Mutational analysis of a minibinder against a bacterial GNAT family N-acetyltransferase

The target is a bacterial GNAT family N-acetyltransferase with the sequence: MTTEAPVFLLAPPQRDEADYLTRLCLRSKQHWGYDEKFMATCRDELTITSADFDRSRLMTARINGKIAGVVQLTINRQEENGKLSKLFVHPDYLHQGIGSALYQWAVTSARTQCVSALLVDADPNAEAFYIRQGAIRIGETPSESLPGRVLPLLLISLH

The starting 64-residue minibinder is: MSEEKLRRAFRIFRAMLRYLQRNRPDLSDEQLRRQYEQAFEAYELLLERFADDDDDDDDDDDDQ

Computed backbone of the complex, before any changes:
Amino acid sequence: MTTEAPVFLLAPPQRDEADYLTRLCLRSKQHWGYDEKFMATCRDELTITSADFDRSRLMTARINGKIAGVVQLTINRQEENGKLSKLFVHPDYLHQGIGSALYQWAVTSARTQCVSALLVDADPNAEAFYIRQGAIRIGETPSESLPGRVLPLLLISLH
Amino acid sequence: MSEEKLRRAFRIFRAMLRYLQRNRPDLSDEQLRRQYEQAFEAYELLLERFADDDDDDDDDDDDQ
Repeated sequence: MTTEAPVFLLAPPQRDEADYLTRLCLRSKQHWGYDEKFMATCRDELTITSADFDRSRLMTARINGKIAGVVQLTINRQEENGKLSKLFVHPDYLHQGIGSALYQWAVTSARTQCVSALLVDADPNAEAFYIRQGAIRIGETPSESLPGRVLPLLLISLH
Repeated sequence: MSEEKLRRAFRIFRAMLRYLQRNRPDLSDEQLRRQYEQAFEAYELLLERFADDDDDDDDDDDDQ
């Protein structure tokens, strides 16, 4: 067996790919078994708009030019914190290191901005992934999508 | 624990508190208190992790 180059490549998305990114986020979320009613309530939260390219940092993982994953990072330099607001991998490409690579890009990107902490409102189905990366559960936060639902609130410390 | 790591742990805690303060959801006073209590527990865990990194083996007896 020969040593292979990485299957995927990180590259920033183009603004005209916003609709594709939205569909990827929805597809990834739906993979965990949420029904259509739940998906409808979180569609706005999972939407990536043209404005997001101006007010957040976006990165994708690509396989043969097709987007297989996306991460969205928002920075508040004055407070020295940020939010990892989206981290999604297309279900067909899970377990190939894409999530970790996008996570690490977000961490590295935040460090260049003198940020000390990233916060994540994590889907319960994704919490284990973040804990494996070294995140700390610091409580709960209300879901933006569904009144009464709470999400794990996780801390990613930056050194 | 080195001074550098202690200062970094505090910066992380401060950044976390600023985030929580700005992003106060519609929580009751009791829920908010629990949120901050959990955040302080996370800070304590962070301090423990940094102390372990300094010494690998819990060498807690030798700062002279």

All structures and outcomes here are computed, not measured, and reflect scoring of the predicted binding interface.

Mutant 1. Q38G and L46V shorten two side chains in binder helix 2, where Q38 rests on target G139 and L46 on target I136. The mutant is superior by the score and becomes the baseline. Neither new residue keeps a steady contact, but binder Y36 now meets target G139 and hydrogen-bonds to the target E140 backbone, while binder R24 replaces L27 against target P142. The benefit may come from a resettling of the helices.

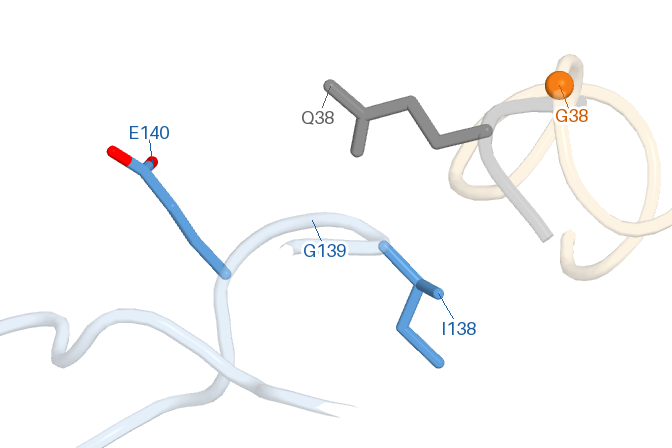
Q38G near target I138, G139 and E140, with the old side chain in gray, the new residue in orange and target residues in blue. Dashes in these pictures mark polar contacts in a single prediction; the text goes by what most predictions agree on, which may be fewer bonds.

Mutant 2. R8H, R11Q and R22P replace three arginines in helix 1. R8 grazes target H159, R11 grazes target E80 and S116, and R22 forms a salt bridge with target E79 and a hydrogen bond with target N81. Computed binding goes down sharply. The binder can no longer be placed reliably; proline plausibly distorts the helix as well as removing the R22 bonds, although its effect is not isolated.

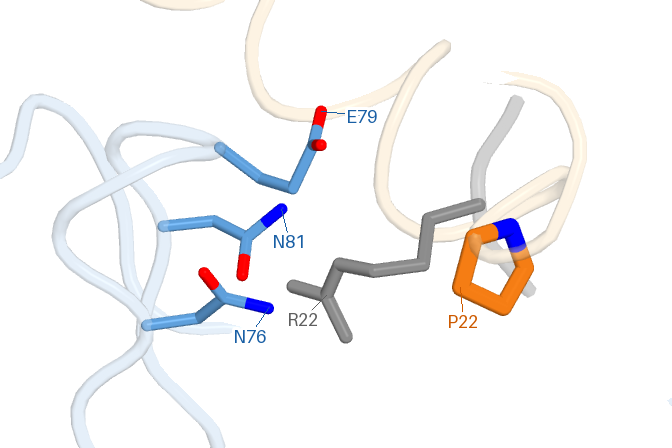
R22P with target N76, E79 and N81.

Mutant 3. I12V trims a helix 1 residue lying on target S116 and S157, while D26K and L27Y alter residues without steady contacts where that helix meets the loop. The modelled interaction gets stronger, and all three mutations are carried forward. V12 adds target L155, Y27 lies against target T141 and P142, and K26 pairs with target E144, though near the like-charged target K83. Binder R34 also gains a salt bridge with target E140. The broad tyrosine ring probably suits the proline surface, but any of the three mutations may contribute.

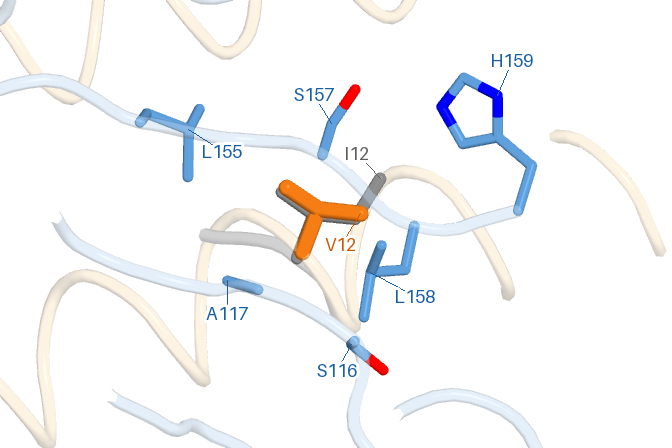
I12V among target S116, L155, S157 and H159.

Mutant 4. R11K, Y27H and R34W are combined. R11 brushes target E80 and S116, Y27 covers target T141 and P142, and R34 pairs with target E140. This mutant comes out far behind in the prediction. H27 retains only target P142, W34 finds no steady partner, and binder K26 loses its salt bridge. The smaller ring and the loss of charge pairs may together loosen the region around the loop.

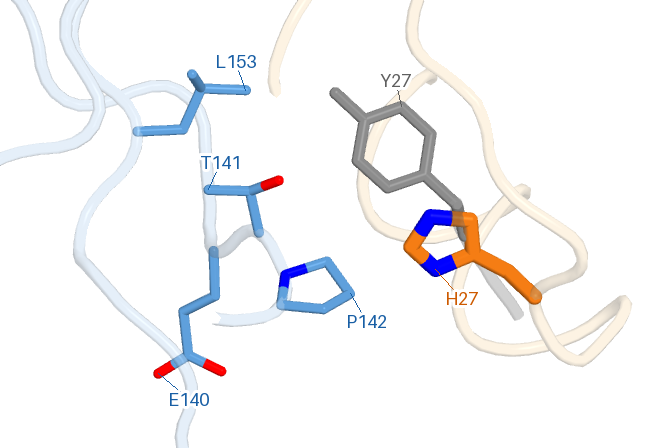
Y27H beside target E140, T141 and P142.

Mutant 5. R14P and L20R fall in helix 1, where R14 forms a salt bridge with target E80 and L20 lightly touches target I138 and L153. The pair is predicted to be severely damaging, and no dependable binding arrangement emerges. A mid-helix proline breaks backbone hydrogen bonding, and arginine brings charge toward a hydrophobic patch; either could be responsible.

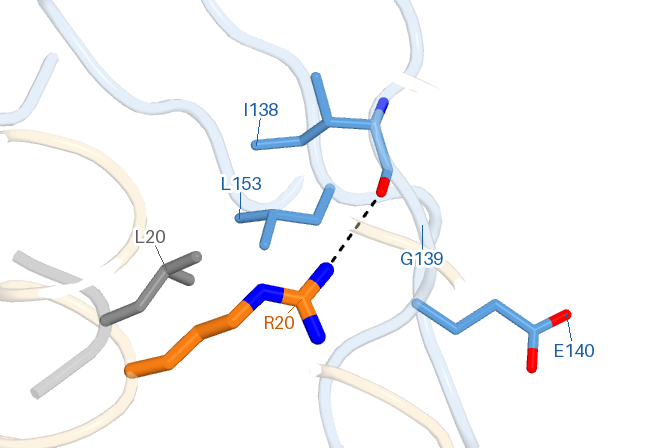
L20R near target I138, G139, E140 and L153.

Mutant 6. R11K, R14L and K26F change three basic residues. R11 skims target E80 and S116, R14 pairs with target E80, and K26 pairs with target E144 close to target K83. The result is inferior by the score. L14 has no steady contact, K11 and F26 touch only lightly, and binder R18 takes over the pairing with target E80. The lost salt bridges may be incompletely compensated, and binder Q35 also leaves target L153.

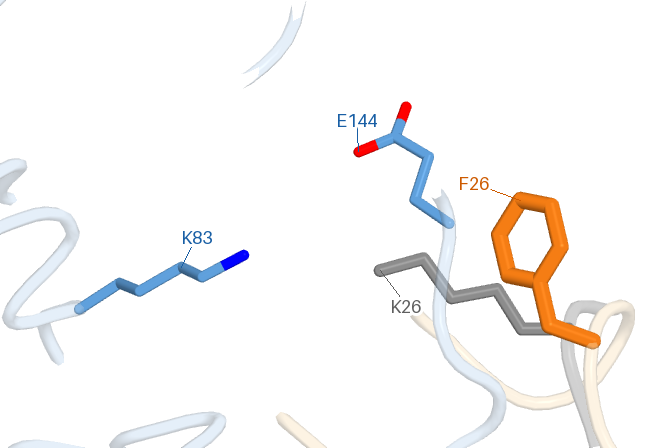
K26F with target K83 and E144.

Mutant 7. Q35N and F50M lie in helix 2, where Q35 hydrogen-bonds to the target E140 backbone and contacts target L153, and F50 rests on target H159. Computed binding goes up, making this the new baseline. N35 keeps the backbone bond, and M50 is joined at target H159 by binder V12 and V46. Flexible methionine may let these neighbors gather around the histidine, though the shorter amide could also help.

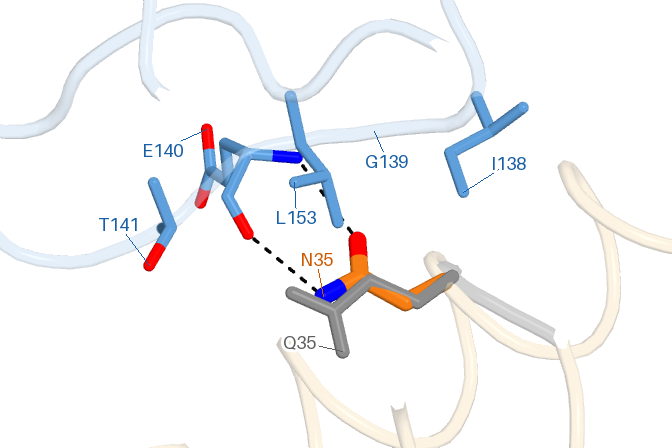
Q35N beside target G139, E140, T141 and L153.

Mutant 8. A15Y and Y19F affect adjacent turns of helix 1. A15 sits against target N81 and makes a backbone hydrogen bond to it, while Y19 contacts target N81 and L119. The modelled interaction gets much weaker. Y15 reaches target G82 and A117 through L119, but F19 leaves target N81, binder V12 loses target S157 and H159, and binder R14 loses its salt bridge. Bulk at position 15 may displace the helix, and the missing Y19 hydroxyl may add to the cost.

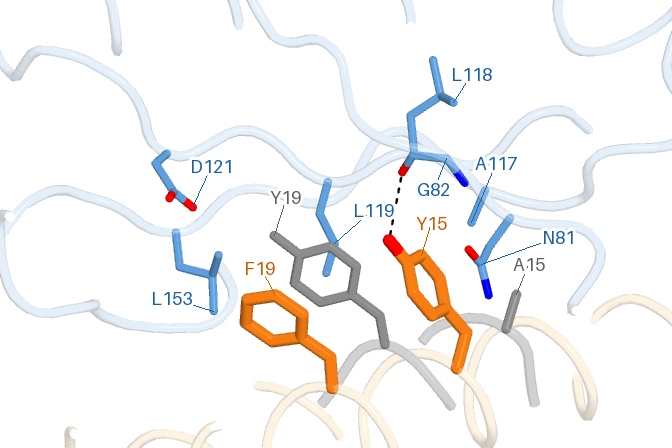
A15Y and Y19F with target N81, G82, A117, L119 and L153.

Mutant 9. R18L and Q31M replace residues that lean on target E79 and E140, respectively. The mutations are predicted to be tolerated, with no clear gain, so the baseline stays. L18 keeps its contact, M31 extends to target T141 and P142, and binder R11 replaces R14 as the partner of target E80. Position 18 apparently can do without a charge.

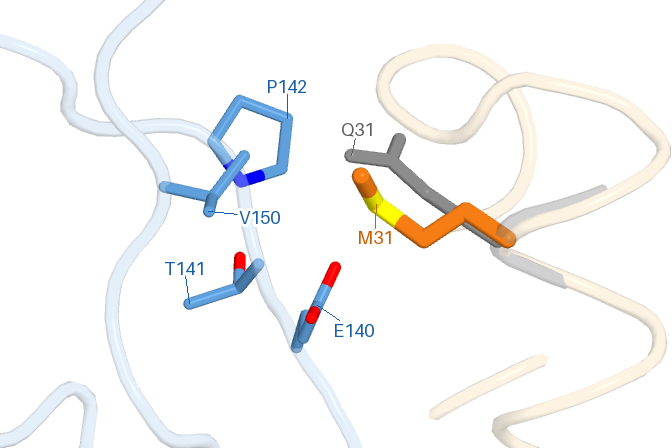
Q31M near target E140, T141, P142 and V150.

Mutant 10. L20D and N35D introduce aspartates where L20 grazes target L153 and N35 bonds to the target E140 backbone. The mutant is far inferior by the score, and its position on the target is uncertain. Aspartate lacks both the hydrophobic surface of leucine and the hydrogen-bond donor of asparagine, and it may also be repelled by target E140.

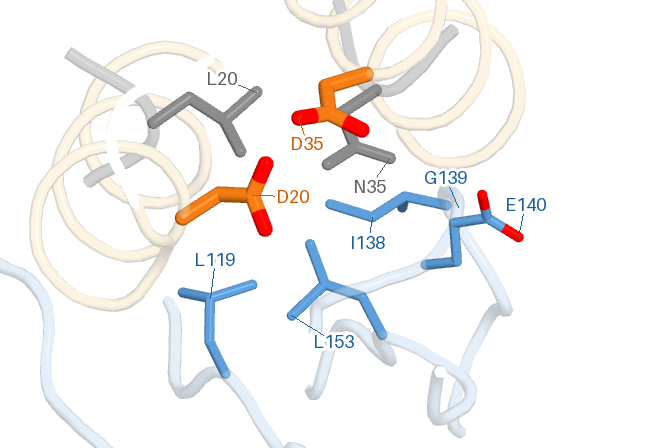
N35D and L20D, laid onto the baseline pose, with target L119, I138, E140 and L153.

Mutant 11. R22H, Y27D and R34W alter the residues that engage target E79 and N81, target T141 and P142, and target E140, respectively. Computed binding falls steeply. H22 still hydrogen-bonds to target E79 but lacks the salt bridge and the bond to target N81. D27 only brushes target P142, and W34 makes no lasting contact. Losing ring packing and positive charge beside an acidic surface is a likely cause.

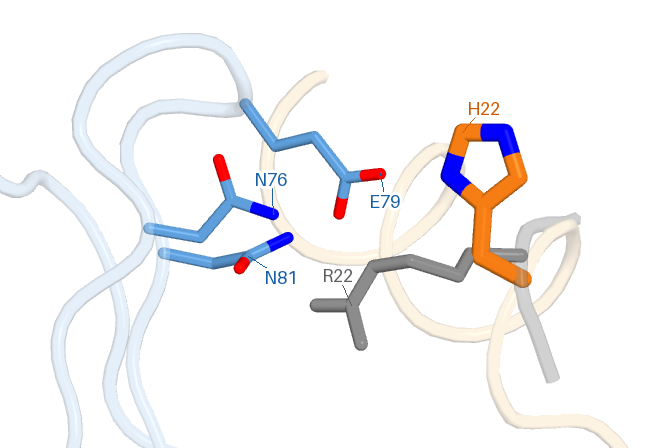
R22H with target N76, E79 and N81.

Mutant 12. Y19F, N35E and R49T span both helices. Y19 contacts target N81 and L119, N35 bonds to the target E140 backbone, and R49 bonds to the target G134 backbone while lying on target I136. The combination is predicted to be highly damaging. Without a reliable pose, contacts cannot explain the result, but Y19F and an acid at position 35 have each appeared in another strongly disfavored mutant.

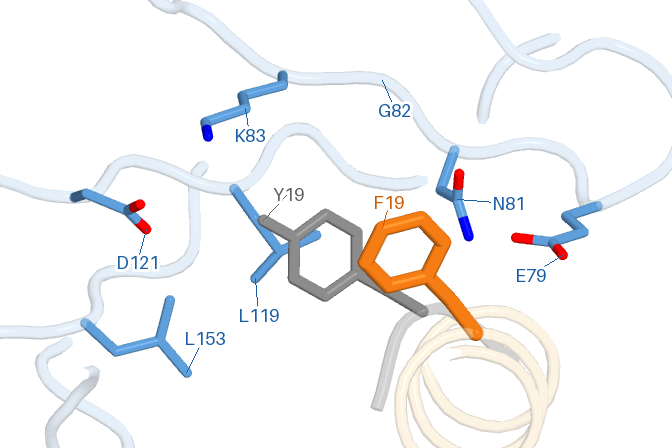
Y19F, superimposed on the baseline pose, with target N81, K83, L119 and D121.

Mutant 13. A15I, R22Y and Q31H are made together. A15 adjoins target N81, R22 engages target E79 and N81, and Q31 rests on target E140. The mutant comes out behind in the prediction. I15 spreads onto target E80, S116 and A117, whereas Y22 has no steady contact and H31 only faint ones. Binder V12 again loses target S157 and H159, suggesting that a larger residue 15 shifts the helix; the missing R22 bonds probably matter too.

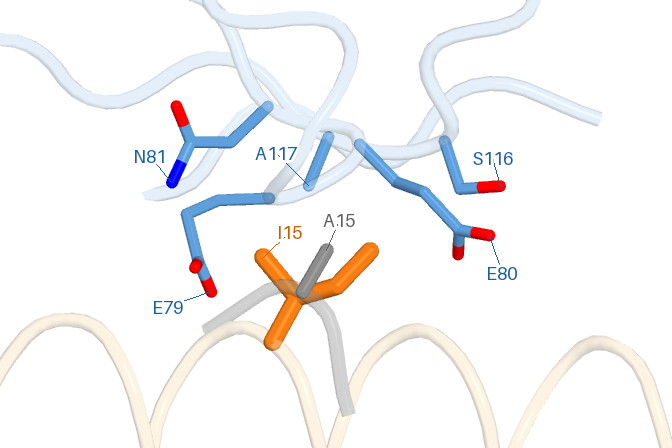
A15I among target E80, N81, S116 and A117.

Mutant 14. Q31M and R34T change two helix 2 partners of target E140, one packing against it and the other forming a salt bridge. Computed binding is essentially unchanged, and neither mutation is kept. M31 again adds target T141 and P142, while T34 just reaches target I138. Since Q31M brings no evident gain in mutant 9 either, the lost salt bridge may be worth little.

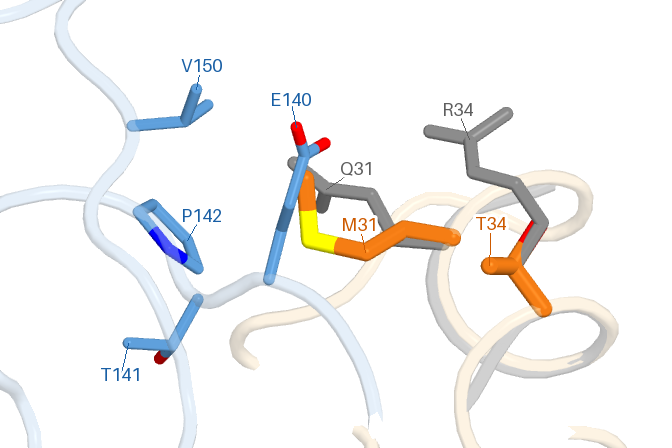
Q31M and R34T near target E140, T141, P142 and V150.

Mutant 15. R34A shortens the salt-bridge partner of target E140, and E41R reverses the charge of a helix 2 residue with no steady target contact. The mutant is about level with the baseline by the score and is not adopted. A34 grazes target I138, and R41 remains unengaged. The salt bridge again appears dispensable, as exposed ion pairs often are.

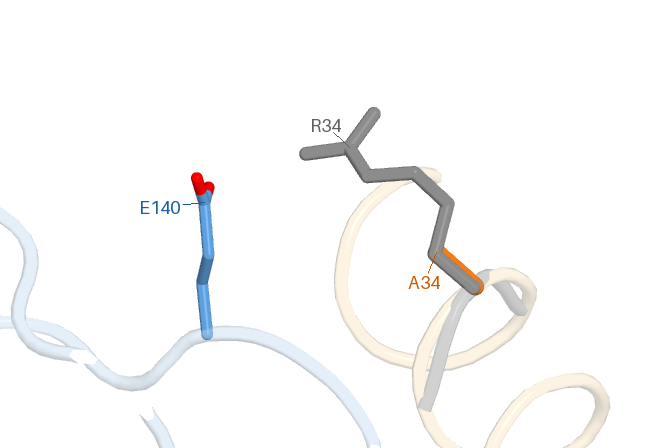
R34A with target E140.

Mutant 16. V12G removes the side chain nestled among target S116, L155, S157 and H159, and Q31T shortens one lying on target E140. The modelled interaction gets weaker. G12 and T31 make only marginal contacts, and binder V46 loses target H159. Glycine probably leaves a gap and makes helix 1 less stable, although Q31T may share the cost.

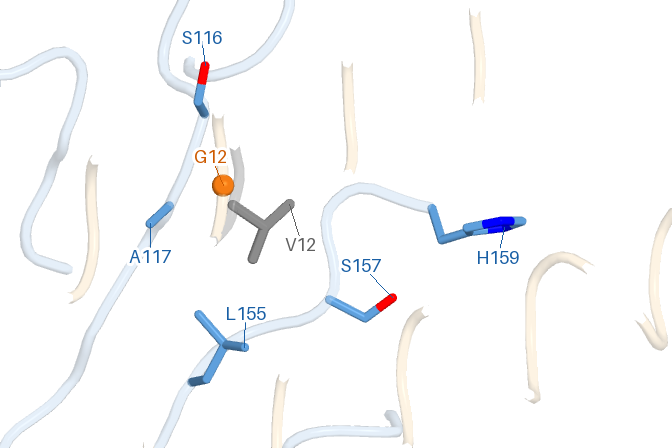
V12G among target S116, A117, L155, S157 and H159.

Mutant 17. M16V and M50L exchange methionines for branched side chains. M16 lies on target I138 and L155, and M50 on target H159. Both are predicted to be tolerated, but the baseline is retained. V16 keeps only target L155, while L50 stays on target H159. These positions seem to accept more than one aliphatic shape.

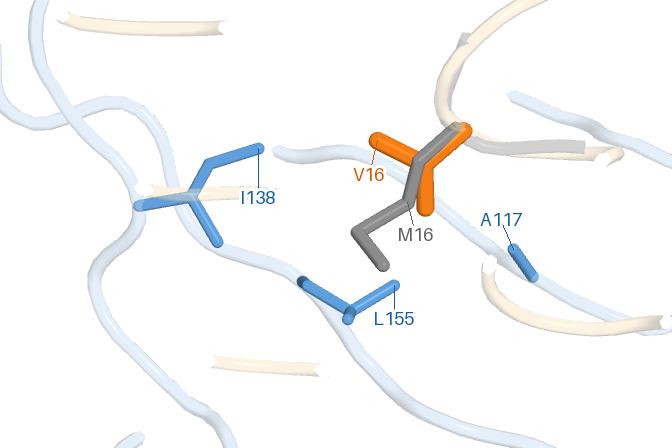
M16V beside target A117, I138 and L155.

Mutant 18. R22K, K26E and Y27L cluster around the end of helix 1. R22 bonds with target E79 and N81, K26 sits near target K83, and Y27 covers target T141 and P142. Computed binding goes down. K22 preserves only the salt bridge, and E26 and L27 both contact target P142. Relief of the like-charge pairing apparently does not offset the lost contacts with target N81 and T141.

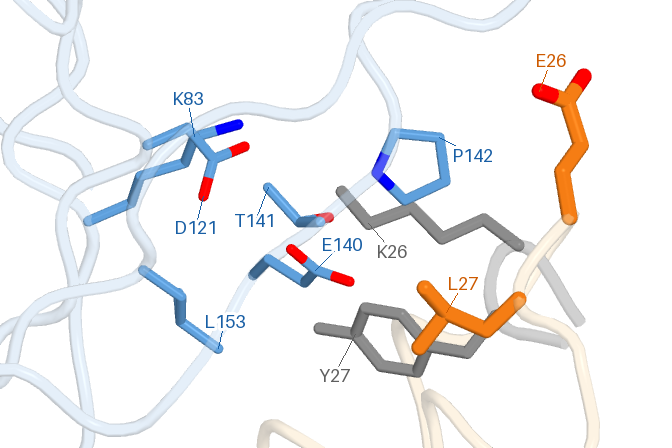
Y27L and K26E with target K83, D121, T141 and P142.

Mutant 19. L45K and R49L replace two helix 2 residues resting on target I136, of which R49 also bonds to the target G134 backbone. The mutant comes out roughly even in the prediction and is not carried forward. K45 still lies on target I136, presumably through its aliphatic stem, while L49 has no steady contact. The R49 hydrogen bond thus seems unnecessary.

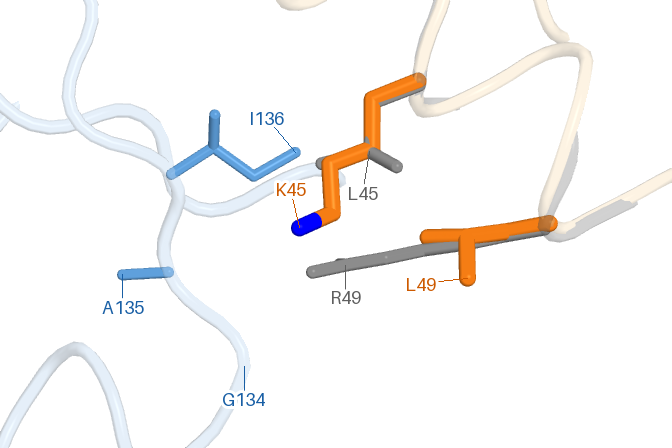
R49L and L45K near target G134, A135 and I136.

The best design overall is mutant 7, which carries I12V, D26K, L27Y, Q35N, Q38G, L46V and F50M. It is far superior to the starting design by the score, and its interface is predicted with confidence.

Its sequence is: MSEEKLRRAFRVFRAMLRYLQRNRPKYSDEQLRRNYEGAFEAYELVLERMADDDDDDDDDDDDQ

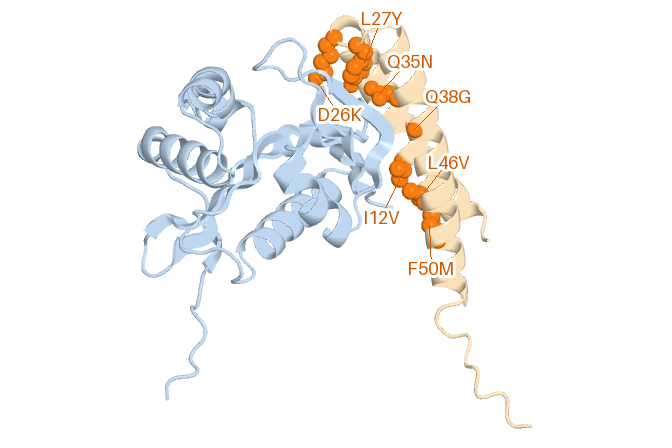
The final complex, with the target in pale blue, the binder in pale orange and side chains that differ from the start as orange spheres.

Against this target, the predictions favor two helices that lie across its strands, combining compact hydrophobic packing with positive charge near target E79 and E80. Every mutant carries several mutations, so individual preferences remain inferences. In binder helix 1, the favored residues are valine at 12 against target L155 and its neighbors, a small residue at 15 beside target N81, an aliphatic residue at 16, and tyrosine at 19. Arginine is preferred at 22, where it engages both target E79 and N81. The binder loop is best served by tyrosine at 27, over target T141 and P142. In helix 2, the predictions favor a neutral amide at 35 for the target E140 backbone, and methionine or leucine at 50 against target H159.

Binder positions 18, 31, 34, 41, 45 and 49 appear more permissive, although tryptophan at 34 occurs only in strongly disfavored mutants. The predictions argue against proline in helix 1, glycine at 12, bulk at 15, charge at 20, acids at 35, and replacing binder R22 or Y27.